# A nanobody against the helical face of YaaL

A phenylalanine stands out from the helical surface of YaaL, an uncharacterized protein from Bacillus subtilis. Around its ring lie tyrosines, small hydrophobic residues and long charged side chains, which together form the site for the nanobody examined here.

Target sequence: MGFLRKKTLRREFDEKLTEQLFKQKEEWNRQKKLVEKSLEPSAEVLYELKVAEAKYFFYLREAKQRNLKISRWK

Starting nanobody: DVQLVESGGGLVQPGGSLRLSCAASGFTSSIILMGWFRQAPGKEREFIGAIIIVTGSTYYAISERGRFTISRDNSKNTLYLQMNSLRPEDTAVYYCAAIAATSNYSSPDGFYYYWGQGTLVTVSS

Structure prediction before any mutation:
């Protein structure tokens, strides 16, 4: 049960991370479109775009690290 | 759990320079963004600039002709704000902010927001 439980938890973790990556990519794209539509975006709007950017690149880095970790189990 | 401590505030003459520091401690490996804000008496908090930790990219909402510069010490998780050519209107409490990712990817919110206690900068003769 320990081996099956570890594999299940790892797979669920990787699936959740993938969902968050795509969700955050969509959010970053949404924020970019809002800024593009704005004639004079406020400092707060530009900050929120940078927040979305930071979140996306965090998930991207995590996904790359998980891919290395998964390949080591082959 | 992240703690932020600002330092370097004080009294400075117009035209002077000051460097603020923000030391981050706790689960600092989870920090994805650090930034500076300021709040003058009777005014709303104003975003100054931020750095994205993963990429090293910086952004400045306030660039008073290049007077303010954000930098980071990679080895110490310390954020700096270099302020030059200071003016009386720069008088404010300066706050460090950080956004940290949770280690639990099952949470849809996924991120926590942290503020320091602030450091007072007074620009006066």
């Amino acid at each position: 049960m320990g081996f099956l439980r570890k594999k299940t938890l790892r797979r669920e973790f990787d699936e959740k991370l993938t969902e968050q990556l795509f969700k955050q990519k969509e959010e970053w794209n949404r924020q970019k479109k809002l800024v593009e539509k704005s004639l004079e975006p406020s400092a707060e709007v530009l900050y929120e775009l940078k927040v979305a950017e930071a979140k996306y690149f965090f998930y991207l880095r995590e996904a790359k690290q998980r891919n290395l970790k998964i390949s080591r189990w082959k | 759990d992240v703690q932020l401590v600002e330092s370097g505030g004080g009294l400075v003459q117009p035209g002077g320079s000051l460097r603020l520091s923000c030391a981050a401690s706790g689960f600092t490996s989870s920090i994805i963004l650090m930034g500076w804000f300021r709040q003058a008496p009777g005014k709303e908090r104003e975003f100054i600039g931020a750095i994205i930790i993963v990429t090293g990219s910086t952004y400045y909402a306030i660039s008073e002709r290049g007077r303010f510069t954000i930098s980071r010490d990679n080895s110490k998780n310390t954020l700096y704000l270099q302020m030059n050519s200071l003016r009386p209107e720069d008088t404010a409490v300066y706050y460090c902010a950080a956004i940290a990712a949770t280690s639990n990817y099952s949470s849809p919110d996924g991120f926590y927001y942290y503020w320091g206690q602030g450091t007072l900068v007074t620009v006066s003769s």

All structures and changes in binding described here come from computer prediction, not from experiment. Residues are numbered sequentially along each chain, without an antibody numbering scheme.

At the start, the binder's CDR1 residues I32 and L33 cover target V51, A54, K55 and the central phenylalanine, F58. CDR2 lies along the target from K50 to R61, framework residues F37 and F47 meet target Y47, and CDR3 reaches across F58 toward target F13 and L17. Each trial is compared with the parent sequence, the best design up to that point.

## CDR3 and the aromatic patch

Trial 1 makes the CDR3 edit S106W, and computed binding goes up. The serine only grazes target K16, whereas the tryptophan rests against target F13 and K16 and forms a backbone hydrogen bond with Q20. Next door, binder Y105 gives up target F13 and gains a backbone hydrogen bond with target Y59. The larger side chain probably helps by covering nonpolar surface that serine leaves open. W106 enters the parent sequence.

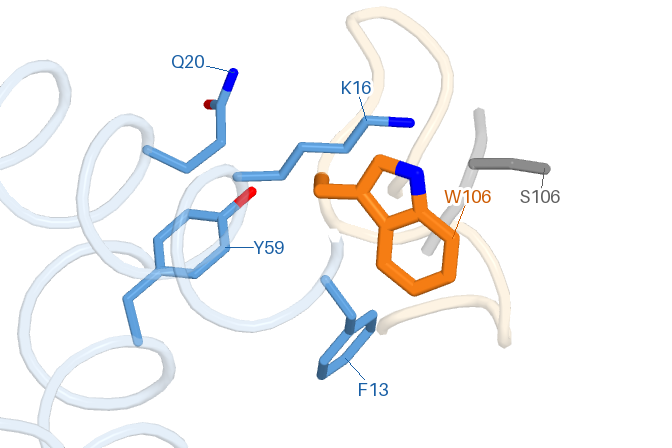
S106W beside target F13, K16, Q20 and Y59, with the old binder laid onto the new pose, the old side chain in gray, the new one in orange and target residues in blue. In every panel, a dashed line is a polar contact in that particular model; a bond that most other predictions lack is treated as absent in the text.

Trial 2 combines T55W + A101W + F111Y across CDR2 and CDR3. Computed binding goes down sharply, and the edits are dropped. In the parent sequence, T55 touches target F57, A101 touches target F58, and F111 lies against target K55, F58 and Y59. The variant has no reliable predicted placement. Crowding by the tryptophans and burial of the new hydroxyl are both possible causes, but this trial cannot separate them.

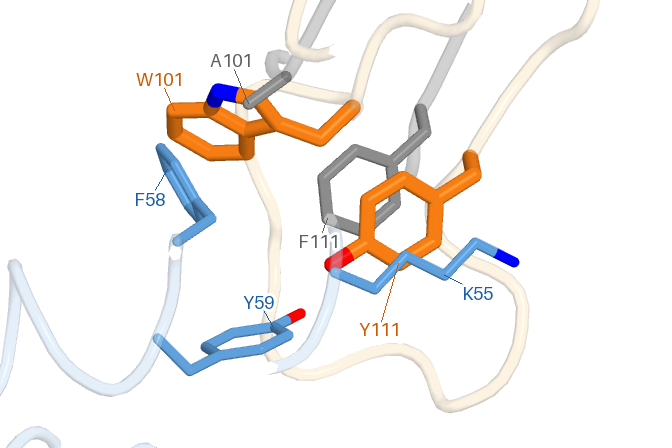
F111Y and A101W with target K55, F58 and Y59.

In trial 3, the CDR3 edit Y105L is expected to hurt binding. The tyrosine contacts target L17, F58, Y59 and E62, and hydrogen bonds to E62. Leucine keeps L17, F58 and the backbone bond to Y59, but loses the packing against Y59 and all contact with E62. New contacts elsewhere, including a hydrogen bond from binder S57 to target K50, apparently do not make up for the ring and its hydroxyl. Y105 stays.

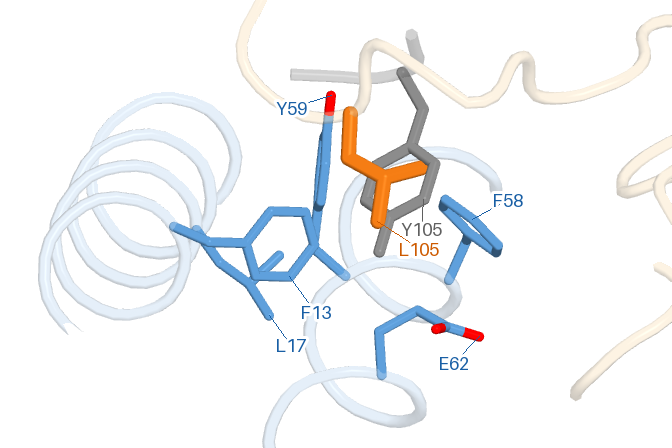
Y105L among target F13, L17, F58, Y59 and E62.

## The middle of the helix

Trial 4 places I52H in CDR2, and computed binding goes down steeply. The isoleucine sits against target E53 and A54, while the histidine variant yields no dependable model of the complex. An alanine offers only a methyl group to pack against, which plausibly suits an aliphatic partner better than a polar ring. The parent sequence keeps I52.

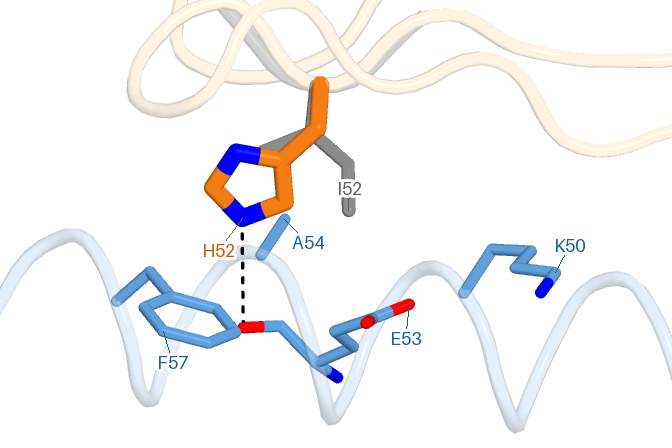
I52H with target K50, E53, A54 and F57.

Trial 5 tests L33G + W106L + P108A, a set expected to hurt binding severely. In the parent sequence, CDR1 residue L33 contacts target K50 and A54. In CDR3, W106 covers target F13 and K16, and P108 has no consistent partner. The variant's position is too uncertain to supply new contacts. Glycine removes a hydrophobic side chain and replacing proline may loosen the loop, but no single edit can be blamed. The set is discarded.

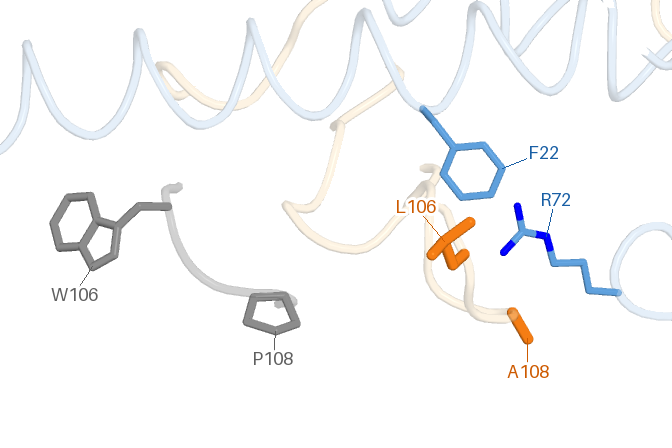
W106L and P108A, with the old binder laid onto the new pose and target F22 and R72 drawn.

## The hydrophobic side chains of CDR3

With F111H in trial 6, computed binding goes down by a wide margin. The phenylalanine lies against target K55, F58 and Y59, and with histidine there the nanobody cannot be placed with confidence. Aromatic rings and the hydrocarbon stem of a lysine make a largely nonpolar surface, for which histidine is probably too small and too polar. F111 is retained.

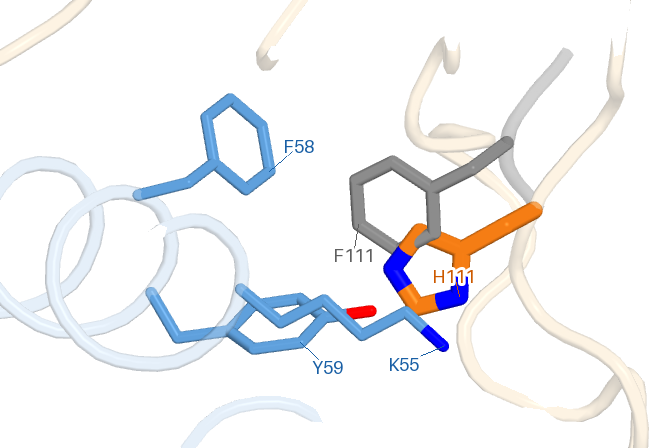
F111H beside target K55, F58 and Y59.

Trial 7 makes W106L alone, and computed binding goes up. Leucine loses the backbone hydrogen bond to target Q20, but it keeps target F13 and K16 and adds packing against L17 and Q20. Binder Y105 also trades target L17 for F13. A branched aliphatic side chain seems to fit here better than either a small serine or a broad indole. L106 joins the parent sequence, and the result suggests that the loss in trial 5 involves L33G, P108A or both.

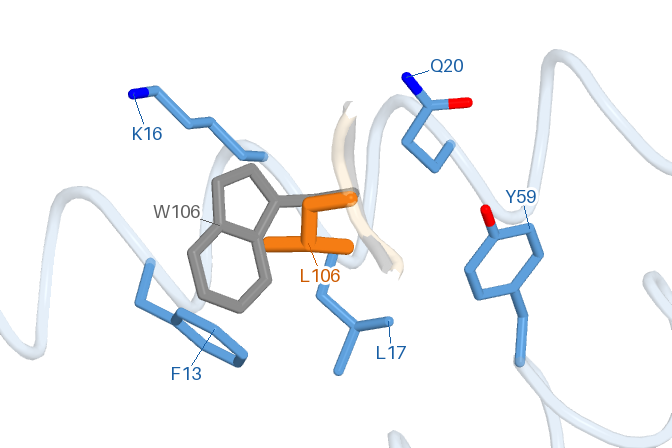
W106L among target F13, K16, L17, Q20 and Y59.

## The edge of CDR2 and the base of CDR3

Trial 8 introduces V54S + I99V + S103R, which together are expected to help binding. In CDR2, serine keeps the valine's contact with target R61 but loses F57. In CDR3, V99 touches target V51 as isoleucine does, and neither residue at 103 has a lasting target contact. Elsewhere, binder Y113 gains packing and a hydrogen bond with target E48. That indirect change may account for the gain, since the contacts at the edited positions do not. All three edits are carried forward.

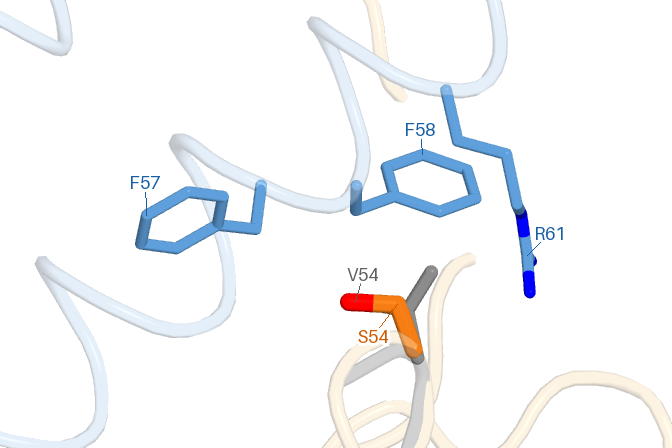
V54S near target F57, F58 and R61.

Trial 9, S54V + A101P + Y113H, leaves computed binding about level. V54 regains target F57, and P101 touches target F58 as alanine does. At CDR3 position 113, tyrosine contacts target Y47, E48 and V51, whereas histidine keeps only Y47 and hydrogen bonds to it in place of E48. The salt bridge from binder R45 to target E44 disappears, and the binder's own E44 comes near that like charge. Gains and losses may cancel, and the parent sequence stands.

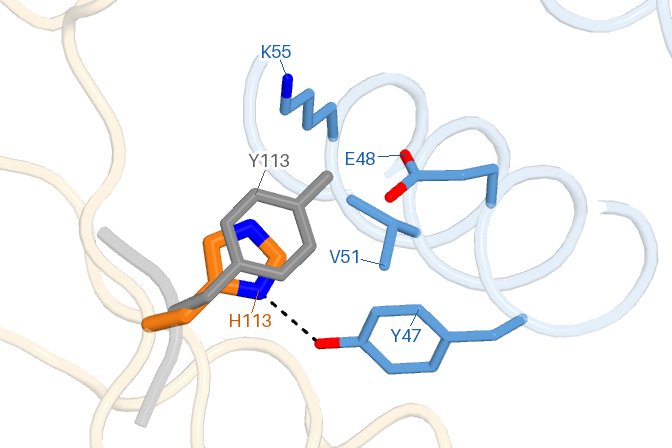
Y113H with target Y47, E48, V51 and K55.

In trial 10, S54W is expected to make little difference to binding. Tryptophan extends the serine's contact with target R61 to F57 and L60, although binder R45 again loses its salt bridge. Covering more surface at this edge seems to bring no net benefit, so S54 remains.

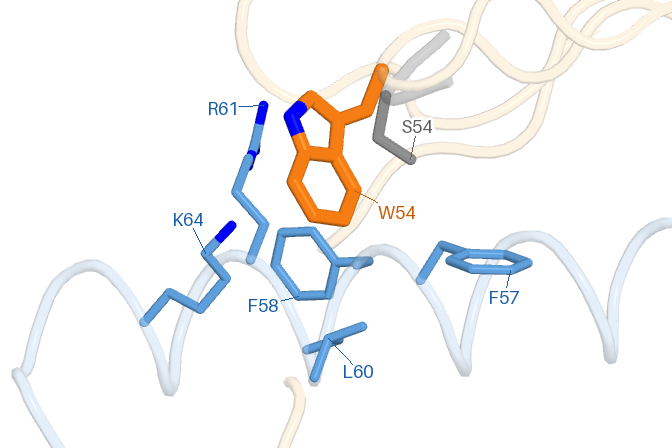
S54W beside target F57, F58, L60, R61 and K64.

Trial 11 puts A97D at the base of CDR3, and computed binding is essentially unchanged. Alanine scarcely reaches target Y47, while aspartate packs against it and forms a hydrogen bond. Meanwhile, binder L33 loses target Y47, and binder Y113 loses its packing on target E48. Those losses, or the cost of stripping water from a carboxylate, may offset the new bond. The edit is not kept.

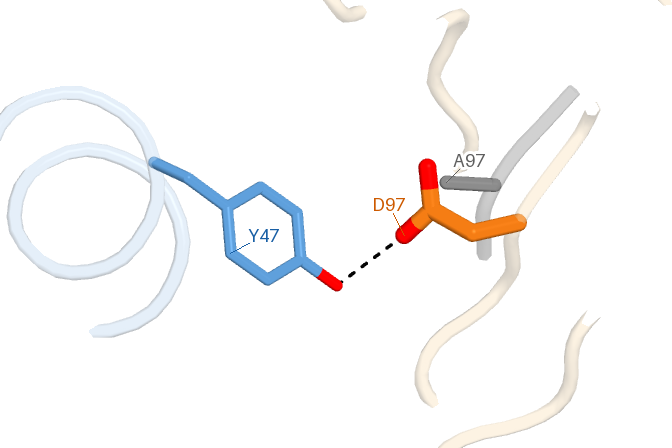
A97D next to target Y47.

Trial 12 combines S54A + T55S + Y112R, and computed binding goes down heavily. In the parent sequence, S54 touches target R61, T55 touches target F57, and CDR3 residue Y112 makes no stable target contact. No trustworthy arrangement emerges for the variant, and the old contacts do not explain so large a loss. Y112 might support the shape of its loop, but its role is not isolated. None of the edits is adopted.

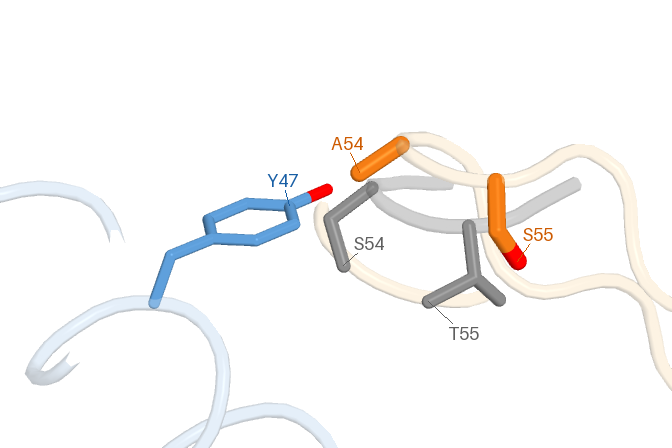
S54A and T55S, with the old binder laid onto the new pose and target Y47 drawn.

For T55Y + A97V + F111W in trial 13, computed binding holds roughly steady. Y55 keeps target F57 and adds a hydrogen bond to E53, V97 packs against target Y47, and W111 covers target K55, F58 and Y59 as phenylalanine does. However, binder L33 and Y113 lose target Y47, and binder R45 loses its salt bridge. The interface appears to accommodate these larger side chains without profiting from them, and the parent sequence is unchanged.

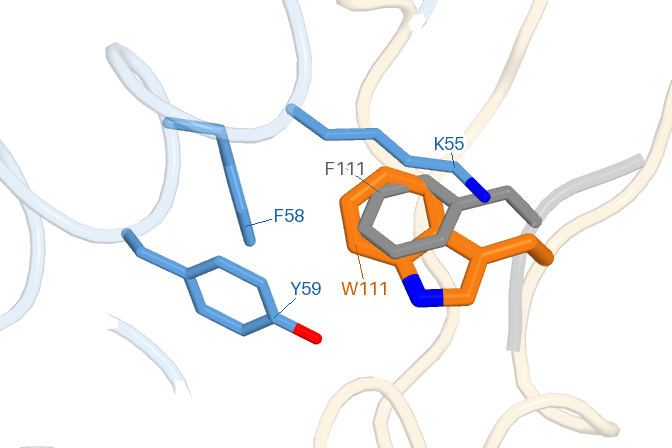
F111W against target K55, F58 and Y59.

Trial 14 makes Y113H alone, which is expected to hurt binding greatly. The tyrosine packs against target Y47, E48 and V51 and hydrogen bonds to E48, while the variant has no well-defined predicted pose. The shorter histidine may be unable to span that patch. Because the same edit is tolerated alongside S54V + A101P in trial 9, its cost appears to depend on the surrounding sequence, in a way the contacts do not explain. Y113 stays.

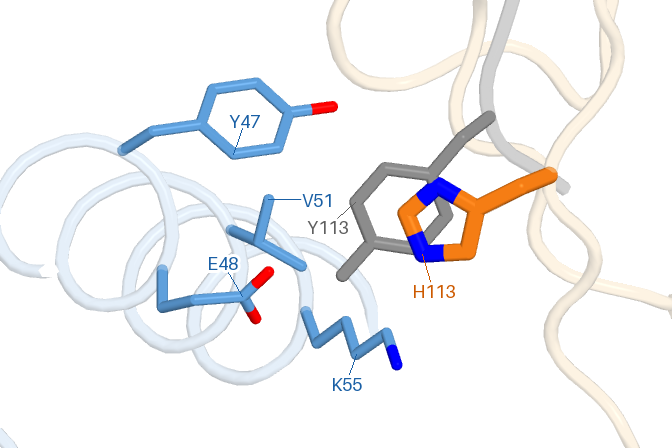
Y113H beside target Y47, E48, V51 and K55.

## The whole interface

The best design is the one from trial 8, which differs from the start by V54S + I99V + S103R + S106L. Its computed binding is far better than that of the starting nanobody, and its interface is predicted with confidence.

Final nanobody: DVQLVESGGGLVQPGGSLRLSCAASGFTSSIILMGWFRQAPGKEREFIGAIIISTGSTYYAISERGRFTISRDNSKNTLYLQMNSLRPEDTAVYYCAAVAATRNYLSPDGFYYYWGQGTLVTVSS

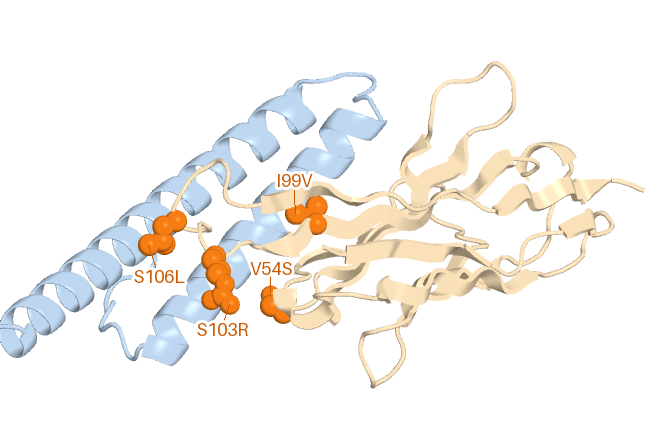
The whole final complex, with the target in pale blue, the binder in pale orange and the side chains that differ from the start as orange spheres.

The predictions favor a binder that lays hydrophobic side chains along YaaL's helices and reaches its glutamates with tyrosine hydroxyls. Binder position 111 suits a large, nonpolar aromatic ring against target K55, F58 and Y59. Position 106 does best with leucine, among the residues tried, against target F13, K16, L17 and Q20. Binder I52 supplies aliphatic packing at target A54, alongside binder I32 and L33. Binder Y105 and Y113 combine ring packing with hydrogen bonds to target E62 and E48, respectively.

Binder positions 54 and 97 are more permissive, although added contacts there bring no predicted gain. The predictions argue against histidine as a lone replacement at 52, 111 or 113, against leucine at 105, and against trimming L33 and P108 together.